# Nanobody substitutions against a Deinococcus FluMu N-terminal domain protein

The target is a Mu-like prophage FluMu N-terminal domain-containing protein from Deinococcus, and the sequence used here may be just one domain of it.

Target sequence: MSDVKFIRAGRFVSPTGEDLGPATAKAEASAQEDAPTLRTGDLPGNFVGIAKLREGDVTTYEALRAKDKAALVDLGLTAEQADSALAKANDPVN

The site combines helix and loop. Its helical residues include R65, A66, K69, D83, L86 and N90, while loops supply the stretch from S30 to L38, along with D68, D91, P92 and N94.

The binder is a 113-residue nanobody, numbered sequentially along its chain and not by an antibody scheme.

Starting sequence: DVQLVESGGGLVQPGGSLRLSCAASESIVRYYNMAWYRQGPGEQRELVAVIFVNGRINYADSVKGRFTISRDNAKNMVYLLMSNLRPEDTAVYYCNRYLLGPWGQGTQVTVSS

A model of the two together, with the target as the first chain:
Amino acid sequence: MSDVKFIRAGRFVSPTGEDLGPATAKAEASAQEDAPTLRTGDLPGNFVGIAKLREGDVTTYEALRAKDKAALVDLGLTAEQADSALAKANDPVN
Amino acid sequence: DVQLVESGGGLVQPGGSLRLSCAASESIVRYYNMAWYRQGPGEQRELVAVIFVNGRINYADSVKGRFTISRDNAKNMVYLLMSNLRPEDTAVYYCNRYLLGPWGQGTQVTVSS
Repeated sequence: MSDVKFIRAGRFVSPTGEDLGPATAKAEASAQEDAPTLRTGDLPGNFVGIAKLREGDVTTYEALRAKDKAALVDLGLTAEQADSALAKANDPVN
Repeated sequence: DVQLVESGGGLVQPGGSLRLSCAASESIVRYYNMAWYRQGPGEQRELVAVIFVNGRINYADSVKGRFTISRDNAKNMVYLLMSNLRPEDTAVYYCNRYLLGPWGQGTQVTVSS
């Protein structure tokens, strides 16, 4: 049982965007009350490796966080670029 | 793809302690925010703890002061130290990248009253 799930707008979704049902209000409330905010939405045009990321359809912070380093290198990022991209995507805003 | 394997669960008396472990299949723990979740019988999955790449940690209110999340980047491991366990902590515990999948099989923790 190896489902990749994201939380988006209060719902679990698959990596391909399939709606897997509502995330629980309890789990969401706990996470939102105590957790720092992560960046969302489109990657900025000056983001590290942006050209290669866009070619690979990695256009948002959420999509970038879903990639591992090997996948980013396969898209054409250097190892250093992949590390930087992941660190930036996962660094909380605060 | 990334695989995460939880272990360390078991049967424990109230007030007892357990340490859960999460082994990642790839060298990922240093680059991702990592979290523990749990799902009790007939309940929805809930966030328990998260450790961020910058070292910040957040806990659900229900476990603050009793549970400690940590990680070992060199071993690519995440841990959850659970102390002063209560029957309501009974659940399957899952490790994952924060707000991402996939979900492993989890590890069962049972706190008998």

All structures here are computed, and every effect is judged from the modelled interface, with nothing measured. Each design is built on and compared with the baseline, the best design up to that point. The starting nanobody is the first baseline, and it has no reliably predicted position on the target.

## The CDR loops

L99Y, in CDR3, is predicted to destabilize the complex. Neither the leucine nor the tyrosine version docks convincingly, so there are no dependable contacts to explain the difference. L99 stays.

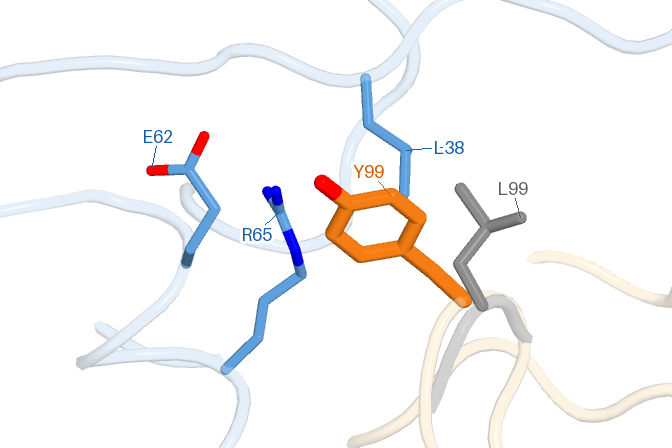
L99Y near target L38, E62 and R65, with the old side chain in gray, the new one in orange and target residues in blue. Only one of the repeated predictions is pictured each time, with dashes for its possible hydrogen bonds; the text counts only contacts that most of the models share.

Y32S + N58I, in CDR1 and CDR2, is predicted to stabilize the complex and becomes the baseline. The nanobody now takes a defined position, with S32 grazing target N90 and I58 resting against target P36. A proline ring offers a nonpolar surface that plausibly suits isoleucine better than asparagine. Removing the bulky Y32 may also help, and the two contributions cannot be separated.

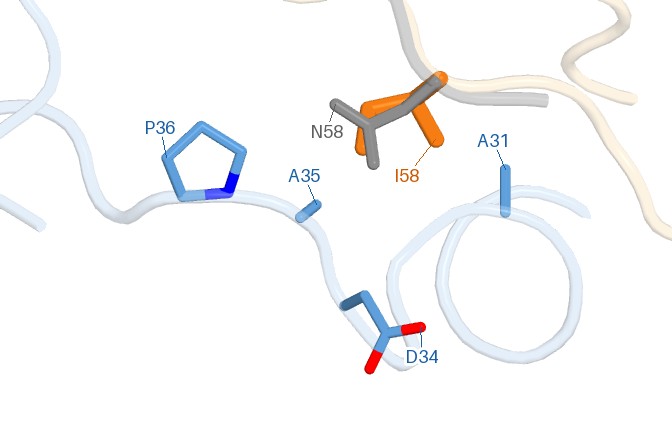
N58I with target A31, D34, A35 and P36.

## CDR3 and its neighbors around target A66

The CDR3 substitution L100A is predicted to destabilize the complex. L100 makes only light contact with target K5, F6, R65 and A66, yet with alanine the binding mode becomes uncertain. Even this loosely fitted leucine seems to supply useful surface that a methyl group cannot.

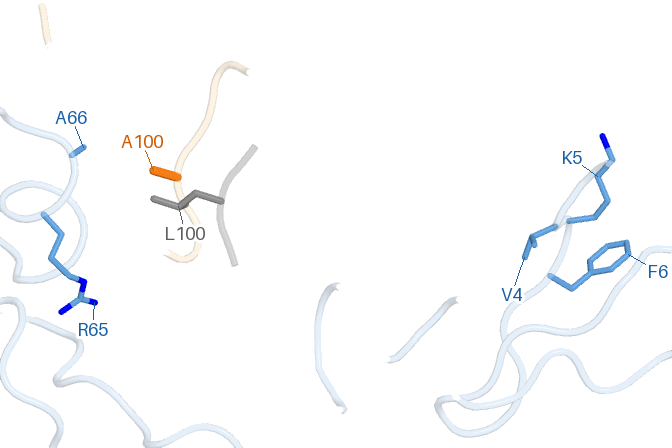
L100A with target K5, F6, R65 and A66.

A large predicted destabilization follows from R56K + R97Y. In the baseline, R56 of CDR2 hydrogen-bonds to the backbone of target D34 and N94 and lies against P36. R97 of CDR3 bonds to the backbone of target R65 and A66 and also packs against A66. The variant has no dependable placement. Lysine keeps the charge but lacks arginine's broad array of hydrogen-bond donors, and tyrosine keeps neither, so either change could be responsible.

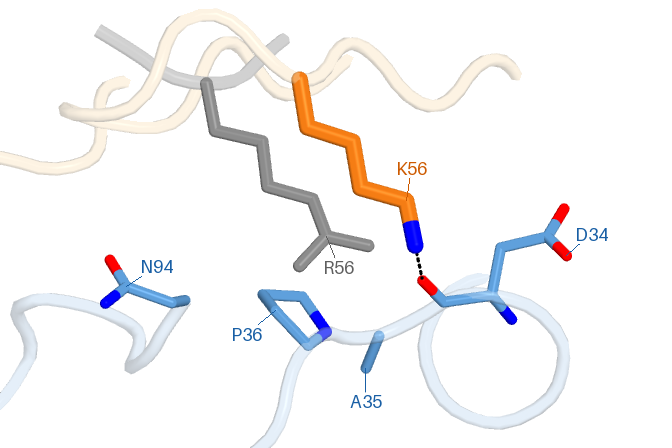
R56K with target D34, A35, P36 and N94.

Y98S, in CDR3, is predicted to destabilize the complex strongly. The tyrosine sits against target L38, and with serine the nanobody no longer settles on the site. Serine has a hydroxyl too, but the loss of the ring's reach and nonpolar surface probably matters more.

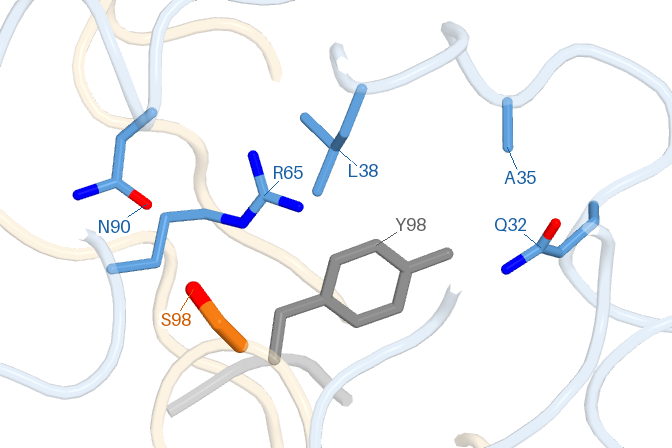
Y98S with target A35, L38 and R65.

With L100Y, the complex is predicted to be less stable. The tyrosine packs against target A66 in place of leucine's several light contacts, and the nanobody shifts. Closer contact with A66 is therefore not enough. The hydroxyl or the shift may carry a cost, but the contacts do not reveal one.

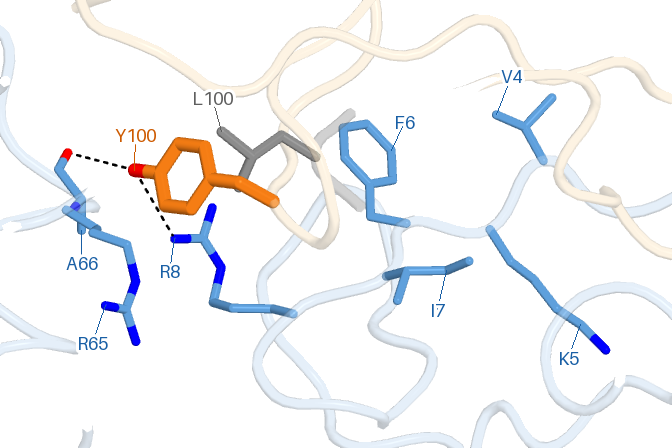
L100Y with target K5, F6, R65 and A66.

Y31K + L100T is predicted to destabilize the complex severely. Y31, in CDR1, hydrogen-bonds to target D83, packs against D83 and L86, and bonds through its backbone to N90. Lysine could in principle pair with the aspartate, but it has no ring to cover the leucine, while threonine shortens the side chain at 100. No credible docking remains, and the blame cannot be divided. The baseline still carries only Y32S + N58I.

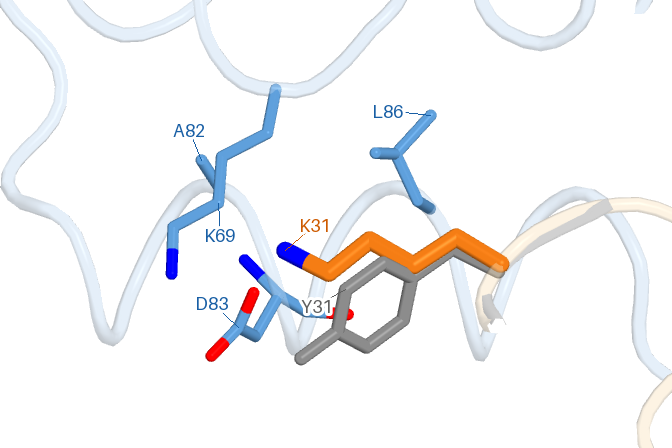
Y31K with target K69, D83 and L86.

F52L + L100F, in CDR2 and CDR3, is predicted to stabilize the complex and is carried forward. L52 keeps the contacts that phenylalanine made with target P36 and P92, and F100 packs against target R65 and A66, which leucine only brushed.

The nanobody also shifts. Its Y98 gains packing against target P36 and a hydrogen bond to that residue's backbone, its Y31 leaves target D83 and picks up K69, and its N54 loses touch with target P92. A ring without a hydroxyl may suit A66 and the aliphatic part of R65, which would fit the poorer result for tyrosine. However, F52L comes with it, so the gain belongs to the pair.

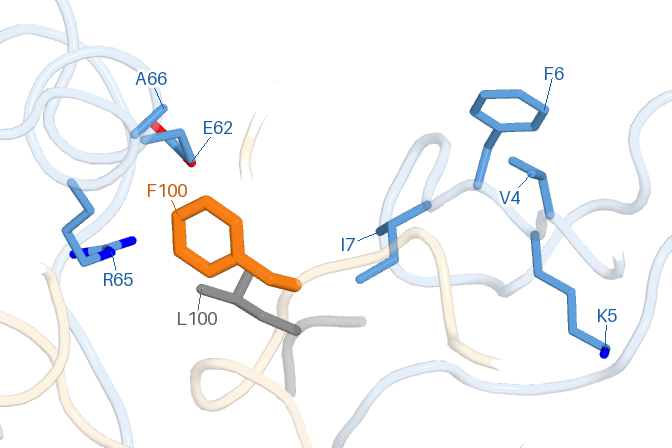
L100F with target F6, E62, R65 and A66.

## The target loop around P36

S32K + Y98F is predicted to destabilize the complex greatly, and its geometry becomes uncertain. Phenylalanine keeps the ring that lies against target P36 and L38 but lacks the hydroxyl for a bond to the P36 backbone. Lysine puts a long, charged side chain where serine just touches target N90. Either could do the damage, so this design does not isolate the hydroxyl's value.

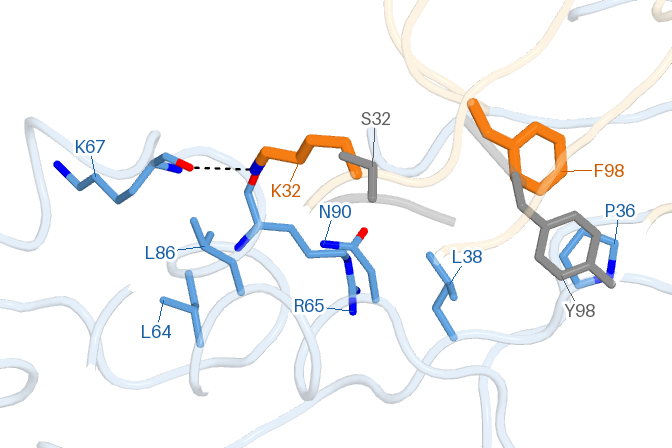
S32K + Y98F with target P36, L38, R65 and N90.

On its own, Y98M also gives a large predicted destabilization, with no well-defined complex. Methionine is sizeable and hydrophobic, but it offers neither a flat ring for target P36 and L38 nor a hydroxyl for the backbone. Together with Y98S, this suggests that neither a hydroxyl nor nonpolar bulk is sufficient alone.

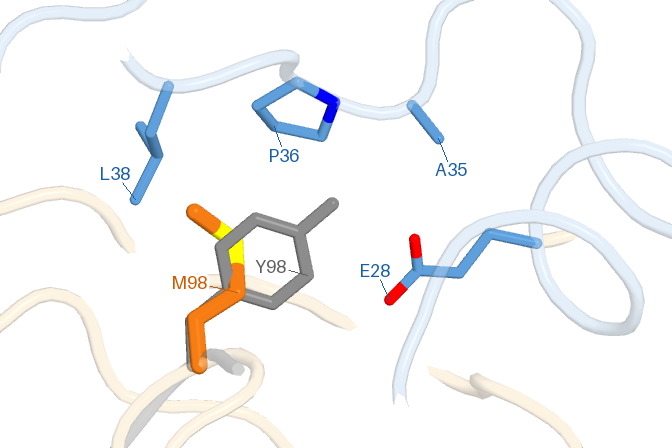
Y98M with target A35, P36 and L38.

R56Y is predicted to destabilize the complex sharply. The arginine hydrogen-bonds to the backbone of target D34 and N94, and with tyrosine the nanobody cannot be placed reliably. This time the loss traces to position 56 alone. A flexible, positively charged donor probably suits these backbone oxygens and their acidic surroundings better than a rigid phenol.

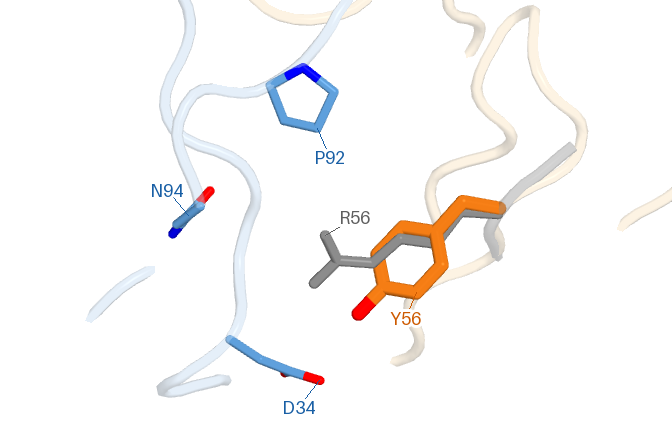
R56Y with target D34, P92 and N94.

## CDR1 and CDR3 along the target helices

For I28N + P102V, the prediction is a much less stable complex. In CDR1, N28 packs against target D68 just as isoleucine does, and neither residue at CDR3 position 102 makes a consistent target contact. The nanobody shifts, so that its Y31 trades target K69 for D83 and its R97 bonds to the backbone of target R65. These exchanges do not explain so large a loss. A change in loop shape is possible, since proline restrains the backbone and isoleucine may help to support CDR1.

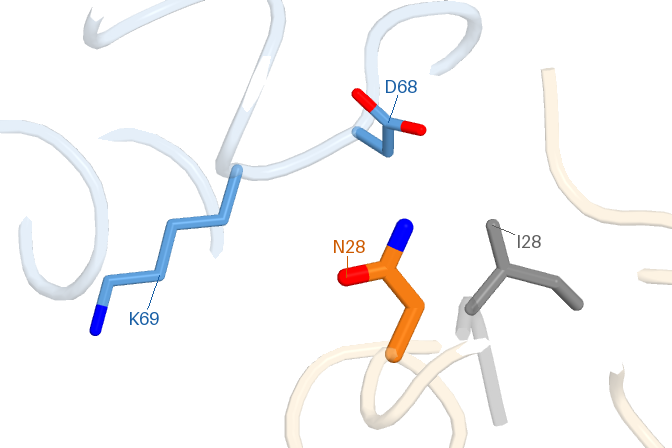
I28N with target D68 and K69.

R97H is predicted to destabilize the complex markedly. In this baseline R97 only skims target R65 and A66, yet histidine leaves the docking unresolved. That light contact hardly accounts for the effect. Arginine's length or charge may matter, or it may help to organize CDR3.

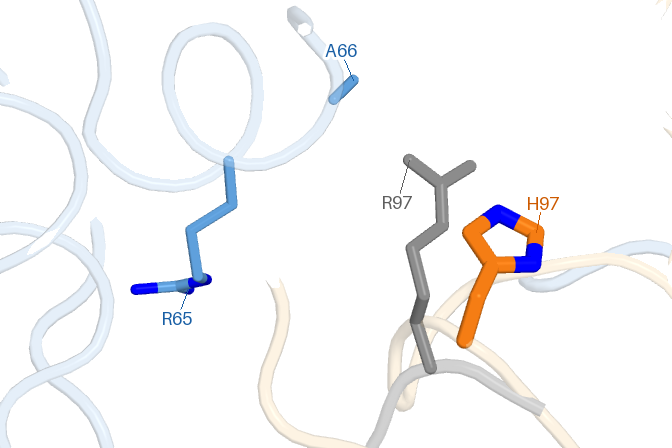
R97H with target R65 and A66.

The CDR3 pair F100E + G101E is predicted to destabilize the complex heavily, again leaving no trustworthy binding mode. It removes the ring that lies on target R65 and A66, and adds a side chain at a glycine with no stable target contact. Although R65 is positive, two new carboxylates may be unwelcome on a target that is acidic overall. CDR3 may also need the glycine's backbone freedom.

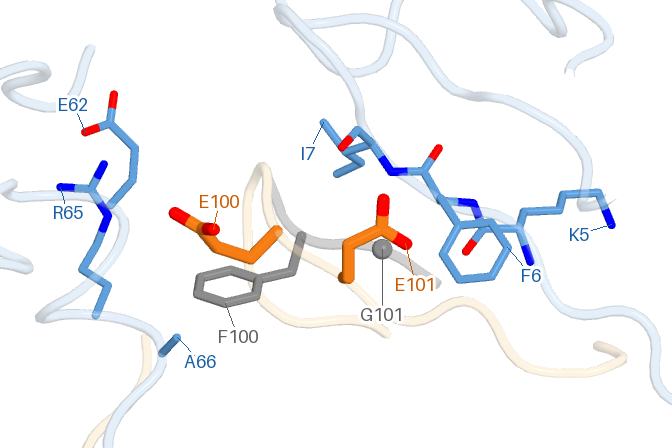
F100E + G101E with target F6, E62, R65 and A66.

I28L is predicted to destabilize the complex. Leucine loses isoleucine's packing against target D68, and the nanobody moves. Other changes look favorable: binder Y31 bonds to target D83, binder R97 bonds to the backbone of target R65, and binder E26 is no longer close to the like-charged D68. They do not compensate, which suggests that isoleucine's branched shape helps to seat CDR1.

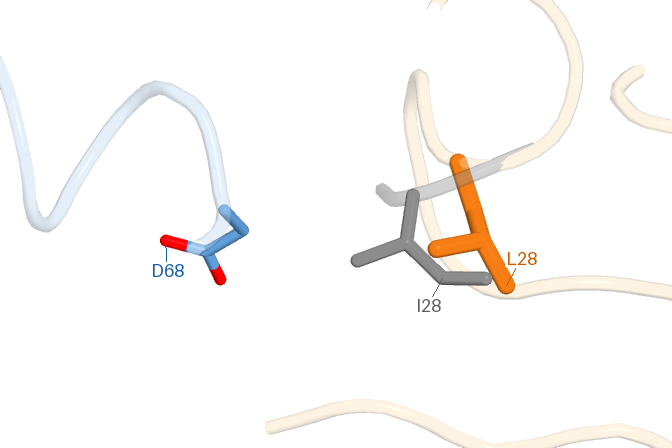
I28L with target D68.

Y31F + Y98H brings a steep predicted drop in the stability of the complex, with no clear placement. Y31 packs against target K69 and L86 and bonds to N90 through its backbone, all of which phenylalanine could in principle retain. Histidine is shorter and more polar than Y98 and may fail to span target P36 and L38. Position 98 is the likelier cause given its other variants, but Y31F is not tested alone.

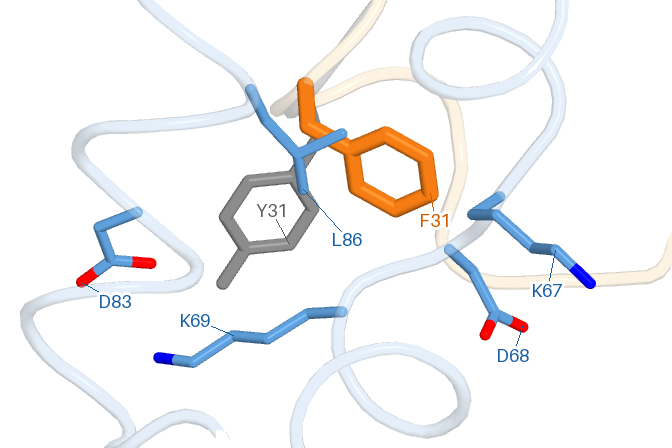
Y31F with target K69, D83 and L86.

S32Q + Y98R is predicted to destabilize the complex substantially, and the modelled interface becomes unreliable. Glutamine enlarges the small residue beside target N90. Arginine can donate hydrogen bonds, but it brings a charge to the nonpolar side chains of target P36 and L38. Since position 98 changes too, this says little about what position 32 tolerates. The baseline remains Y32S + F52L + N58I + L100F.

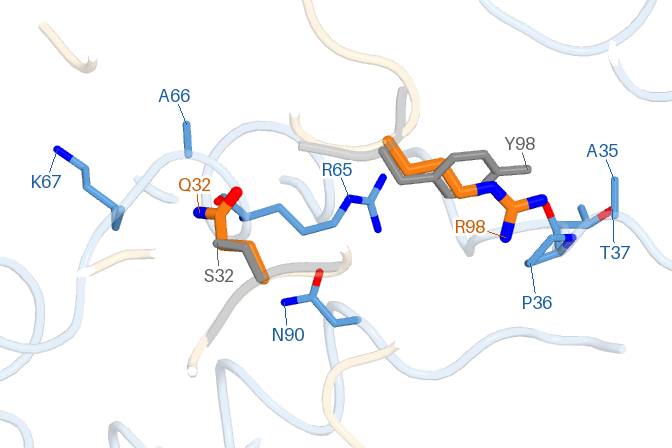
S32Q + Y98R with target P36, R65 and N90.

## CDR2 and the target stretch from S30 to P36

I58Y is predicted to stabilize the complex strongly and becomes the baseline. Where isoleucine touches only target P36, tyrosine lies along Q32, E33, D34, A35 and P36. A broad ring with a polar tip plausibly suits this mixture of backbone, small nonpolar groups and polar side chains.

The nanobody also adopts a different binding orientation. Its I57 makes backbone-to-backbone hydrogen bonds with target S30 and Q32, and its R56 now packs against those residues and bonds to the backbone of target A31. The gain is due to one substitution, but probably reflects this wider arrangement as well as the ring itself.

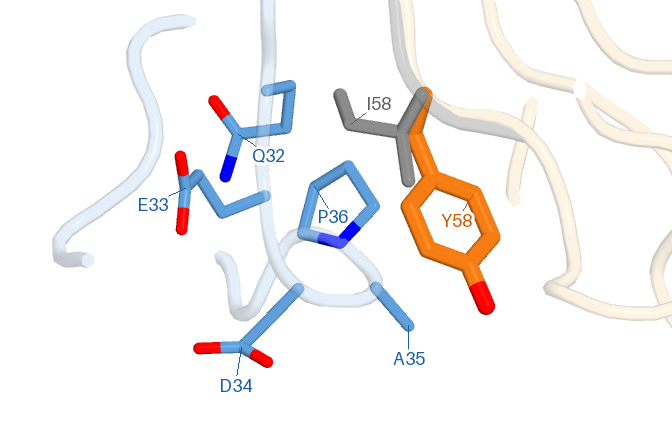
I58Y with target Q32, E33, D34, A35 and P36.

L52H + G55Q is predicted to destabilize the complex by a wide margin. L52 packs against target Q32, P36 and P92, while G55 lightly touches target S30, and the variant has no convincing position. Histidine may be too polar between the prolines, or glutamine may crowd or strain the CDR2 turn. Neither substitution is kept.

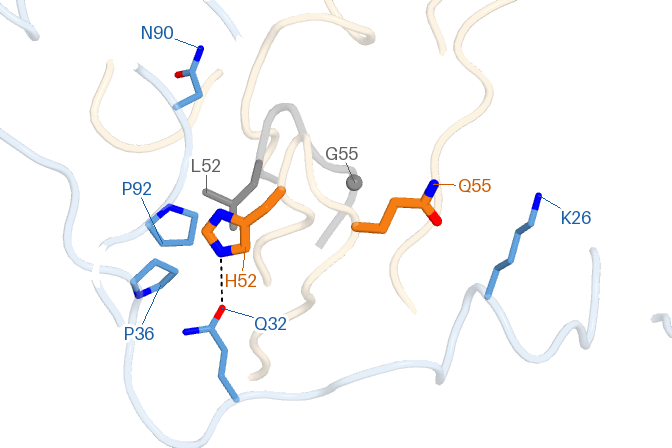
L52H + G55Q with target Q32, P36 and P92.

## The interface as a whole

The best design is Y32S + F52L + N58Y + L100F relative to the start. It is predicted to form a far more stable complex than the starting nanobody, with a confidently modelled interface.

Final sequence: DVQLVESGGGLVQPGGSLRLSCAASESIVRYSNMAWYRQGPGEQRELVAVILVNGRIYYADSVKGRFTISRDNAKNMVYLLMSNLRPEDTAVYYCNRYLFGPWGQGTQVTVSS

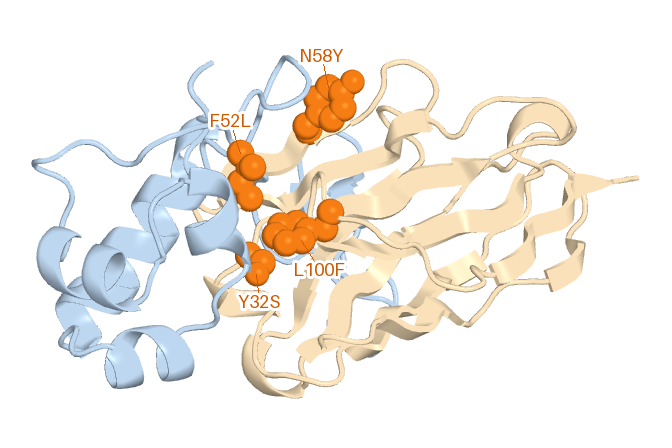
The final complex, with the target in pale blue, the binder in pale orange and side chains that differ from the start as orange spheres.

The predictions favor a binder that surrounds target P36 with rings and aliphatic side chains while hydrogen-bonding to the nearby backbone. Binder V50, L52, Y58 and Y98 all meet this proline, and binder R56 and I57 bond to the same loop. Single substitutions give the clearest support for tyrosine at 58, tyrosine at 98 and arginine at 56, although the last is tested only before the change in orientation.

Elsewhere, the favored design places F100 against target R65 and A66, L99 against L38, and Y31 against K69 and L86. Binder Y31, N33 and V53 gather around target N90, and binder N54 bonds to target D91, though positions 33, 53 and 54 are never varied. S32, L52 and F100 each enter as half of a pair, so their separate benefits are uncertain. Binder E26 remains near target D68, a possible repulsion that no substitution at 26 tests.

The predictions argue against replacing Y98, putting tyrosine at 56 or using alanine or tyrosine at 100, and they disfavor the acidic pair at 100 and 101. They also favor keeping I28 and R97 despite their modest contacts. Extra hydrogen bonds do not guarantee a more stable predicted complex here, and each substitution is best judged by how the whole nanobody sits afterward.